# Design review: an antibody Fv against Usherin

The target is a fibronectin type-III domain of human Usherin.

Target sequence: APQEVQPPVAKSLPSSLLLSWNPPKKANGIITQYCLYMDGRLIYSGSEENYIVTDLAVFTPHQFLLSACTHVGCTNSSWVLLYTAQLPPE

Starting Fv, numbered sequentially along each chain: VH: QITLKESGPTLVKPTQTLTLTCTFSGFSLDDDNIKVSWIRQPPGKALEWLASINFNGRTLNNPSLKSRLTVTKDTSKNQVVLTMTNMDPVDTATYYCAREVRDGPIIIPFDIWGQGTLVTVSS VL: DIQMTQSPSSLSTSVGDRVTITCRASQDIFDLLAWYQQKPGKAPKLLIYAADNLQSGVASRFSGSGSGTDFTFTISSLQPEDVATYFCQQSRRRPYTFGQGTKLEIK

Here is the predicted structure of the unmutated complex.
């Protein structure tokens, strides 16, 4: 199973989060998929190392967790709290 | 100082396989924030992204070229190799290697390019 | 694939003039847009990334703006060494795609 899976990072926009991550340095095999969870719900499963979440409320926190899998098993990152951006002042 | 340089044949015949090597310095593909990419430019036309490779050897290829492309790396030699099968005159282009860098949440695409090598496909 | 369309295709103007080039994406690319300069026989040079971030070592007369589908590249005061082709590139989705370029010349 992978080791040292890091949580995703994000570029914050007012209604979107542009998420990305790196493969774990210690994958201990071929990564077969990533699973991305937002607020406890699976929102992405696949082999890409990025995902864009849209239609979010401005300046609002969301919890994210990344799971990285090999044929042997999956390992979760810690949760990370990421905010959408504020709007510019009126 | 960061540099990339493409090397390989400048003339190939139709149906032959092209092999190009990108040799770079000033960074390592052991850095998981870096990808090396191949990009080509036919004479007088727009640039076309071909493929990228990261530190664990995983590649992402332009689907328009399907299985014609293979990209491999040798991290100890700071090299990335493009192999492109079944060359055709329409593949005549200048071929570049370039790096892409992730800086935290920001992707900086193709911040440093090699000088390019013109490959002519002619019968 | 996301198509990138630039306007104008060519431009001839005087030293010291303000130059504006636009780029339109066929889909929302947020701010994932870069601008490059390419001189004849040379490799492209990155000028701007993430729509409005000036790359290190690039002159401050170059700037970019926009988000979503409409983007603008500006040279505040054209210099003789700025004669080149300029093009945009999206990095929202693979395959990464480039604009066809805008050839800039001096009268």
């Amino acid at each position: 199973a992978p080791q040292e899976v890091q949580p995703p990072v994000a570029k914050s926009l007012p209604s979107s989060l542009l998420l990305s991550w790196n493969p774990p340095k210690k994958a201990n095999g071929i990564i077969t998929q990533y699973c991305l969870y937002m607020d406890g719900r699976l929102i992405y499963s696949g082999s890409e190392e990025n995902y864009i979440v849209t239609d979010l409320a401005v300046f609002t926190p969301h919890q994210f967790l990344l799971s990285a899998c090999t044929h042997v098993g999956c390992t979760n990152s810690s949760w990370v709290l990421l905010y959408t951006a504020q709007l510019p002042p009126e | 100082q960061i540099t990339l340089k493409e090397s390989g044949p400048t003339l190939v015949k139709p149906t032959q396989t092209l092999t190009l090597t990108c040799t770079f310095s000033g960074f390592s593909l052991d850095d998981d924030n870096i990808k090396v990419s191949w990009i080509r430019q036919p004479p007088g036309k727009a640039l076309e992204w071909l493929a990228s490779i990261n530190f664990n050897g995983r590649t992402l290829n332009n689907p328009s070229l399907k299985s014609r492309l293979t990209v491999t790396k040798d991290t100890s030699k700071n090299q990335v190799v493009l192999t492109m099968t079944n060359m055709d005159p329409v593949d005549t282009a200048t071929y570049y290697c370039a790096r892409e860098v992730r800086d935290g949440p920001i992707i900086i695409p193709f911040d440093i390019w090699g000088q390019g090598t013109l490959v002519t496909v002619s019968s | 694939d996301i198509q990138m369309t630039q306007s104008p295709s060519s431009l001839s103007t005087s030293v010291g003039d303000r130059v504006t080039i636009t780029c339109r994406a066929s889909q929302d690319i947020f701010d994932l847009l870069a601008w490059y300069q390419q001189k004849p026989g040379k490799a492209p040079k990155l000028l701007i990334y993430a729509a409005d971030n000036l790359q290190s070592g690039v002159a401050s007369r170059f700037s970019g703006s926009g988000s979503g589908t409409d983007f603008t590249f500006t040279i505040s005061s054209l210099q003789p060494e700025d004669v080149a082709t300029y093009f945009c590139q999206q990095s929202r989705r693979r395959p990464y795609t480039f604009g066809q370029g805008t050839k800039l010349e001096i009268k």

Every structure and binding outcome here is a computed prediction, with no experimental measurement behind it.

## CDR-H3, CDR-H1 and the light-chain loops

For VH p.Arg102Thr + VL p.Arg92Tyr, the predicted outcome is a large loss of affinity against the starting baseline. In that baseline, VH Arg102 in CDR-H3 hydrogen-bonds to target Asn22, and VL Arg92 in CDR-L3 rests against target Ile52. The mutant cannot be placed reliably on the target, so its contacts are unknown. Both mutations remove a long, positively charged side chain, and the loss cannot be assigned to either alone. The baseline stays.

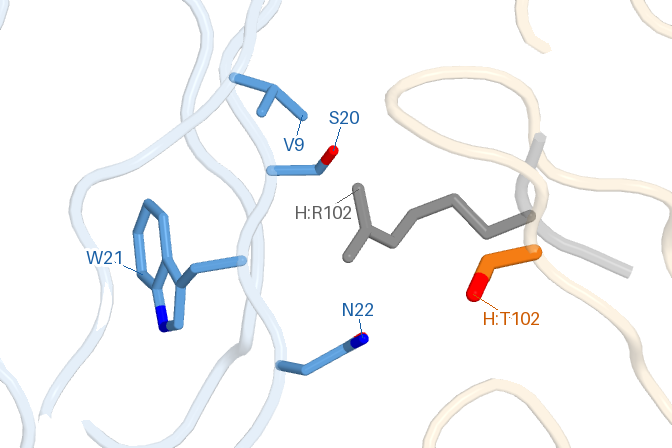
VH p.Arg102Thr, with the old side chain in gray, the new one in orange, and target Val9, Ser20, Trp21 and Asn22 in blue. Only one of the repeated predictions is pictured each time, with dashes for its possible hydrogen bonds; the text goes by what most predictions agree on, which may be fewer bonds.

VL p.Phe30Gln is predicted to make the Fv bind far worse. VL Phe30 in CDR-L1 covers target Leu13, Leu18, Ile52 and Thr54, a mostly hydrophobic patch on the strands. With glutamine, no dependable complex emerges. A flexible polar amide is probably a poor substitute for an aromatic ring on this surface, and phenylalanine is retained.

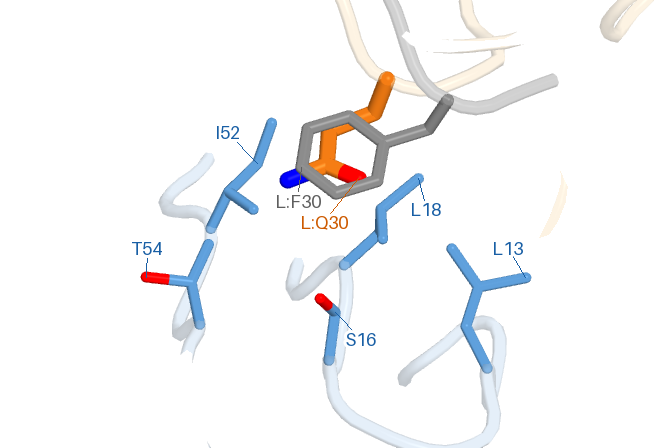
VL p.Phe30Gln beside target Leu13, Ser16, Leu18, Ile52 and Thr54.

As a result of VH p.Asp32Phe + VH p.Arg102Gln, predicted affinity falls sharply. VH Asp32 in CDR-H1 lies against target Asn22 and Lys25, and its backbone hydrogen-bonds to that asparagine, which is also the partner of VH Arg102. The mutant's binding geometry is uncertain. Disturbing this polar site from both loops may be the cause, though the separate effects are unresolved. Neither mutation is kept.

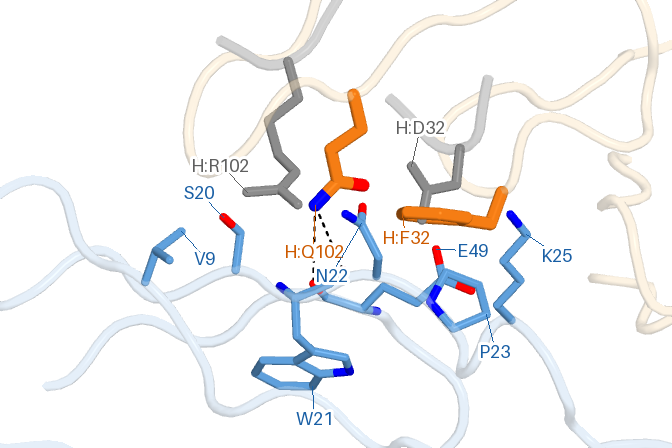
VH p.Asp32Phe + VH p.Arg102Gln near target Ser20, Trp21, Asn22, Pro23 and Lys25.

## The heavy-chain loops around target Glu49 and Asn22

If VH p.Leu60Trp is made, binding is expected to be better. VH Leu60 in CDR-H2 only grazes target Glu48, whereas tryptophan packs against target Glu49. The larger indole plausibly spans a gap that leucine leaves open, offering a flat face to the glutamate's aliphatic stem. This mutant becomes the baseline.

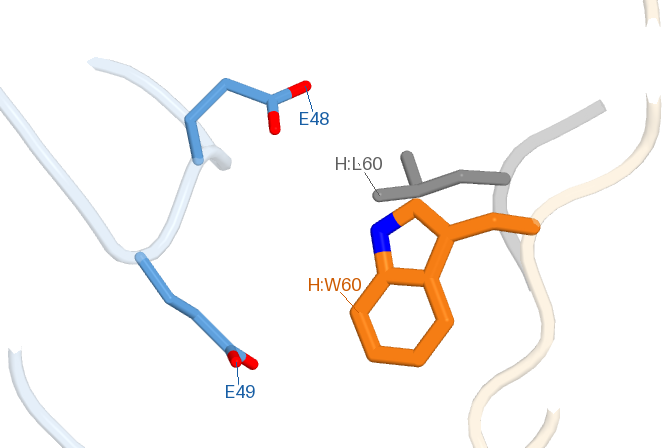
VH p.Leu60Trp beside target Glu48 and Glu49.

For VH p.Arg102Tyr, the predicted outcome is a loss of affinity. The tyrosine hydrogen-bonds to target Asn50 in place of Asn22, and contacts change well beyond CDR-H3. VH Asn54 gains a hydrogen bond to target Glu49, and VH Asn56 bonds to the backbone of target Gly29 and Ile31. Meanwhile, VH Asp32 loses its backbone bond to target Asn22, and VH Arg58 loses both its bond to the target Ser47 backbone and its salt bridge with target Glu49. A rigid phenol seems unable to reproduce arginine's flexible reach toward target Asn22, so arginine stays.

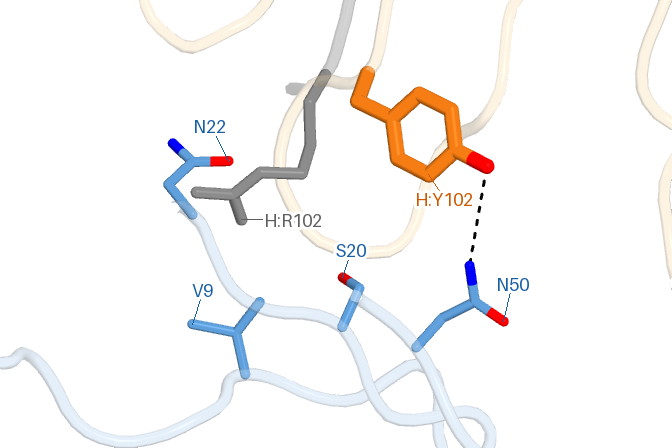
VH p.Arg102Tyr with target Val9, Ser20, Asn22 and Asn50.

VH p.Phe55Gly makes modelled binding much worse. VH Phe55 in CDR-H2 leans on target Pro23 and Lys25, and the glycine mutant has no trustworthy placement. Glycine removes the side chain but also frees the backbone, so the cause could be a loosened loop rather than a need for the ring itself. The baseline is unchanged.

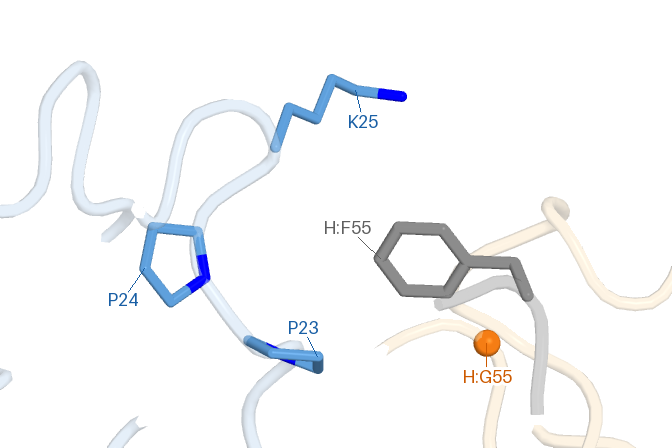
VH p.Phe55Gly beside target Pro23, Pro24 and Lys25.

As a result of VH p.Ser28Leu, computed affinity drops. Neither side chain at this CDR-H1 position makes lasting contact with the target. Nearby, however, the backbones of VH Asp30 and Asp32 lose their hydrogen bonds to target Lys25 and Asn22, respectively. VH Arg102 gains packing and a hydrogen bond with target Ser20, along with a bond to the target Trp21 backbone. The effect appears indirect, perhaps a shift of CDR-H1 to accommodate the bulkier leucine. The mutation is dropped.

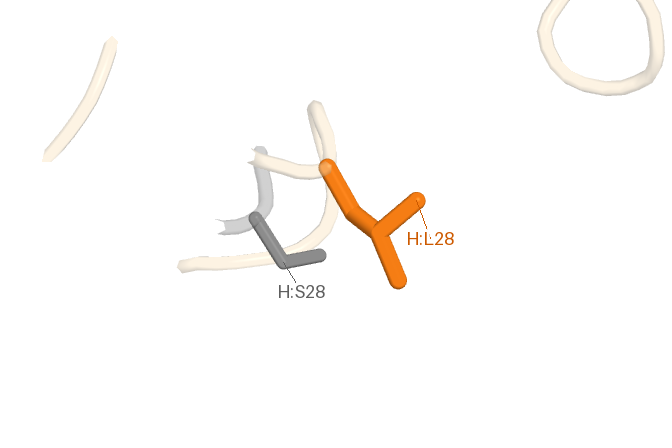
VH p.Ser28Leu, with no target residue close enough to be drawn.

If VH p.Lys35Asn + VH p.Pro105Arg is made, binding is expected to be far poorer. In this baseline, VH Lys35 only brushes target Glu49, while VH Pro105 in CDR-H3 sits against target Val9, Ala10 and Lys11. No convincing complex is obtained for the mutant. Arginine would remove proline's backbone restraint and bring positive charge near target Lys11, while asparagine would withdraw positive charge from near target Glu49. Either could matter, and neither is carried forward.

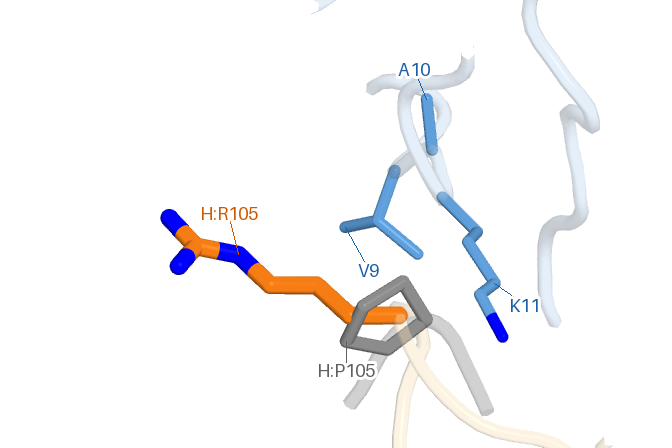
VH p.Pro105Arg beside target Val9, Ala10 and Lys11.

## CDR-H2, CDR-H1 and the target loop from Asn22 to Ile31

For VH p.Arg58Thr, the predicted outcome is a gain of affinity. VH Arg58 in CDR-H2 hydrogen-bonds to the target Ser47 backbone and forms a salt bridge with target Glu49. Threonine instead bonds to the backbone of target Ile31. VH Asn54 now hydrogen-bonds to target Glu49, and VH Asn56 packs against target Pro23 and bonds to the target Gly29 backbone, although VH Pro105 loses touch with target Val9. The shorter side chain may let CDR-H2 settle closer, which would outweigh the lost salt bridge. This mutation joins VH Trp60 in the baseline.

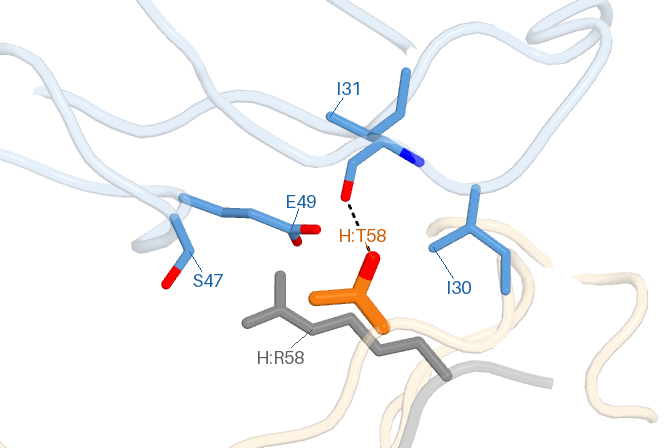
VH p.Arg58Thr with target Ile30, Ile31, Ser47 and Glu49.

VH p.Asp32Phe, on its own, is predicted to make the Fv bind worse. Phenylalanine still lies against target Asn22 and Lys25, but the aspartate's hydrogen bond to target Asn22 disappears. VH Asp30 loses its backbone bond to target Lys25, and VH Asn56 comes away from target Pro23 and Ile30, while VH Pro105 regains target Val9. The site seems to prefer a compact hydrogen-bonding group to hydrophobic bulk. The baseline stands.

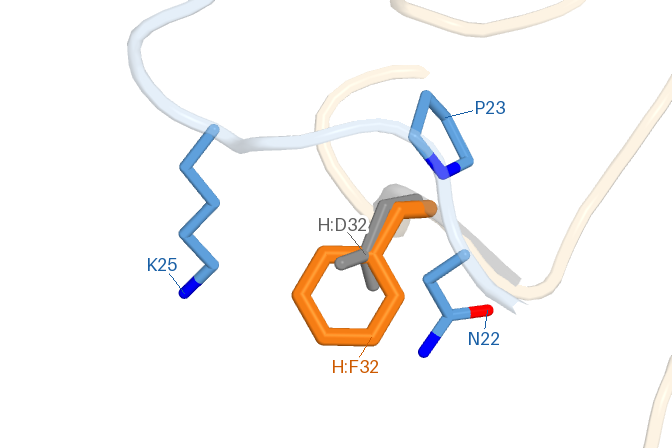
VH p.Asp32Phe beside target Asn22, Pro23 and Lys25.

As a result of VH p.Phe55Tyr + VH p.Asn56Glu, predicted affinity declines. VH Tyr55 keeps the ring's packing against target Pro23 and Lys25 and adds hydrogen bonds to the backbone of target Pro23, Pro24 and Lys25. VH Asn56 packs against target Pro23, Ile30 and Ile31 and bonds to the backbone of target Gly29 and Ile31, but glutamate retains only the proline contact. VH Thr58 also loses its bond to target Ile31. A carboxylate cannot donate hydrogen bonds as an amide does, which offers a plausible explanation, although neither mutation is tested alone. Both are set aside.

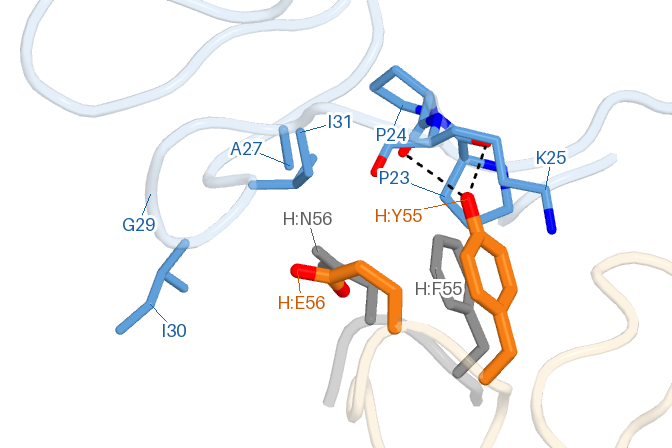
VH p.Phe55Tyr + VH p.Asn56Glu near target Pro23, Pro24, Lys25, Gly29, Ile30 and Ile31.

## CDR-L1 and CDR-H1 at target Lys11 and Lys25

If VL p.Asp31Trp is made, binding is expected to be much poorer. VL Asp31 in CDR-L1 forms a salt bridge with target Lys11, and the mutant yields no reliable bound structure. Tryptophan removes the complementary charge and adds considerable bulk, either of which could unseat the loop. Aspartate is retained.

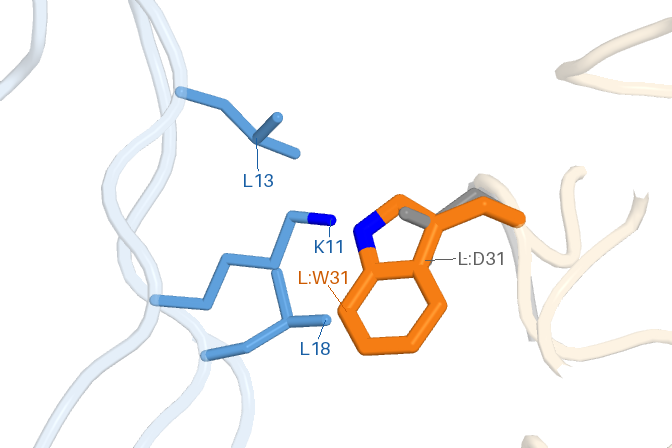
VL p.Asp31Trp beside target Lys11, Leu13 and Leu18.

For VH p.Asp30Glu, the predicted outcome is essentially no change in affinity. Both residues hydrogen-bond to target Lys25 through their own backbone, so lengthening the side chain while keeping its charge presumably matters little. The baseline keeps aspartate.

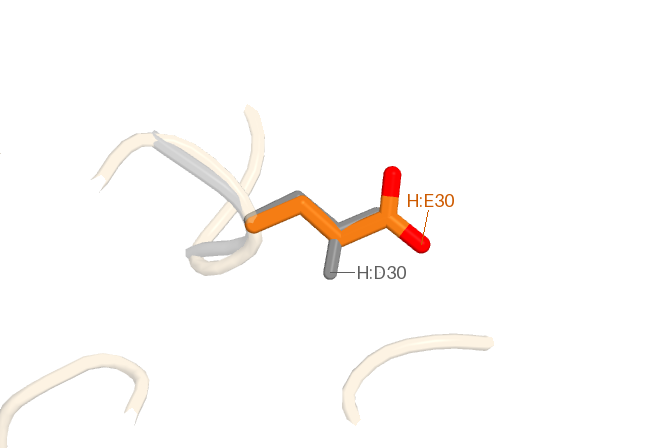
VH p.Asp30Glu, with no target residue near enough to be drawn.

VL p.Phe30Leu + VL p.Asp31Thr makes modelled binding far worse. In the baseline, these neighbours cover the hydrophobic patch around target Leu18 and Ile52 and pair with target Lys11. The mutant's position on the target is too uncertain to yield contacts. Leucine offers less surface than phenylalanine, and threonine cannot form a salt bridge. Their shares are unknown, but the result agrees with the earlier sensitivity of both positions. Neither is adopted.

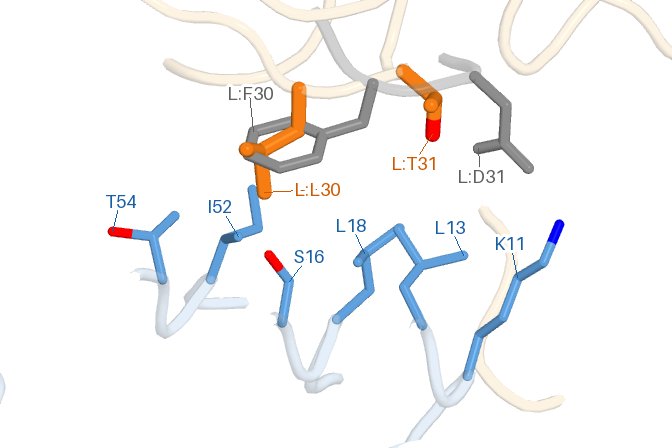
VL p.Phe30Leu + VL p.Asp31Thr with target Lys11, Leu13, Leu18, Ile52 and Thr54.

## The heavy-chain loops around target Pro23 and Ser20

As a result of VH p.Asp32Asn, predicted affinity rises. Asparagine preserves the hydrogen bond to target Asn22 and the packing against target Asn22 and Lys25. It also contacts target Pro23 and hydrogen-bonds to its backbone. Elsewhere, VH Ile106 gains contact with target Lys11, while the bond from the VH Asp30 backbone to target Lys25 and that from VH Trp60 to the target Ser47 backbone are lost. The likely advantage is an amide that can donate to a backbone carbonyl with almost no change in size. This mutant becomes the baseline.

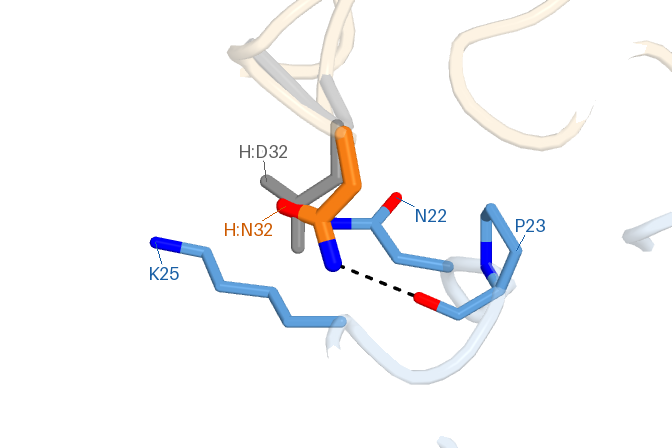
VH p.Asp32Asn beside target Asn22, Pro23 and Lys25.

If VH p.Phe55Ser + VH p.Ile107Phe is made, binding is expected to be better. VH Phe55 rests on target Lys25 in this baseline, whereas serine only skims target Pro23. VH Ile107 in CDR-H3 has marginal contact with target Ser20 and Asn50, and phenylalanine there has no persistent target partner. VH Arg102, however, gains packing and a hydrogen bond with target Ser20. The mutated residues' own contacts do not explain the improvement, and neither can be credited alone. Both are carried forward.

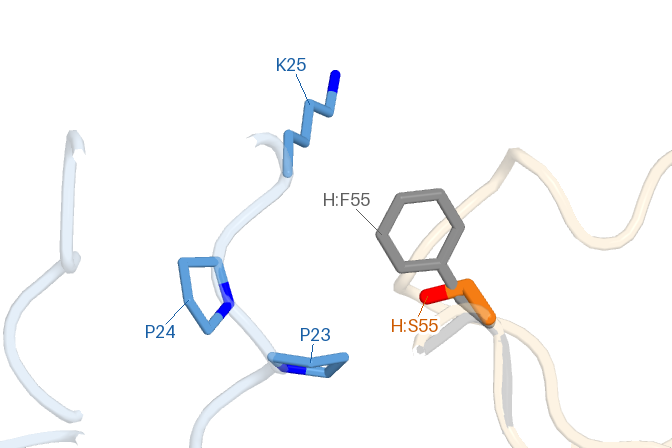
VH p.Phe55Ser beside target Pro23, Pro24 and Lys25.

## The whole interface

The best design carries VH p.Asp32Asn + VH p.Phe55Ser + VH p.Arg58Thr + VH p.Leu60Trp + VH p.Ile107Phe, with VL unchanged. It is predicted to bind far better than the starting Fv, and its interface is modelled with confidence.

Final Fv: VH: QITLKESGPTLVKPTQTLTLTCTFSGFSLDDNNIKVSWIRQPPGKALEWLASINSNGTTWNNPSLKSRLTVTKDTSKNQVVLTMTNMDPVDTATYYCAREVRDGPIFIPFDIWGQGTLVTVSS VL: DIQMTQSPSSLSTSVGDRVTITCRASQDIFDLLAWYQQKPGKAPKLLIYAADNLQSGVASRFSGSGSGTDFTFTISSLQPEDVATYFCQQSRRRPYTFGQGTKLEIK

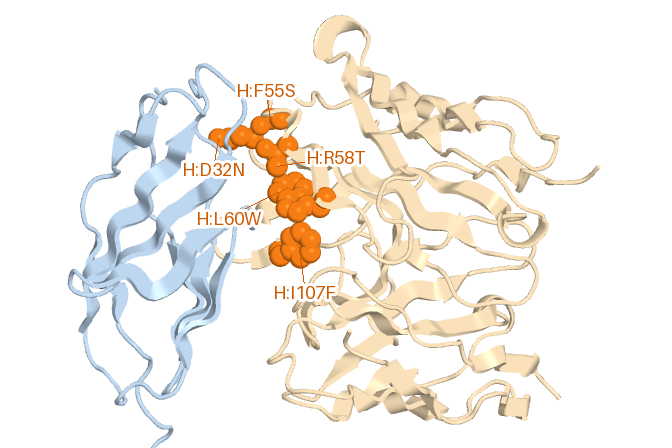
The final complex, with the target in pale blue, the Fv in pale orange, and side chains that differ from the start as orange spheres.

On the target's strands, the predictions favor an aromatic VL Phe30 over target Leu18, Ile52 and Thr54, and an acidic VL Asp31 opposite target Lys11. VH Pro105 and Ile106 add nonpolar packing at that lysine, and VL Arg92 lies against target Ile52, though their individual importance is untested.

Along the target's Ser20 to Ile31 stretch, they favor hydrogen-bonding side chains: a long VH Arg102 reaching target Ser20 and Asn22, compact amides at VH Asn32 and Asn33 beside target Asn22, and VH Asn56 against the backbone of target Gly29 and Ile31. Around target Glu49, they favor a broad VH Trp60 and a short VH Thr58, with VH Lys35 and Asn54 as the glutamate's polar partners and VL Arg94 paired with neighbouring target Glu48.

The predictions argue against glutamine at VL 30, tryptophan at VL 31, bulky hydrophobic residues at VH 28 or VH 32, and replacing VH Arg102. They also disfavor glycine at VH 55, although serine is accommodated there alongside VH Phe107, and, more tentatively, an acidic side chain at VH 56.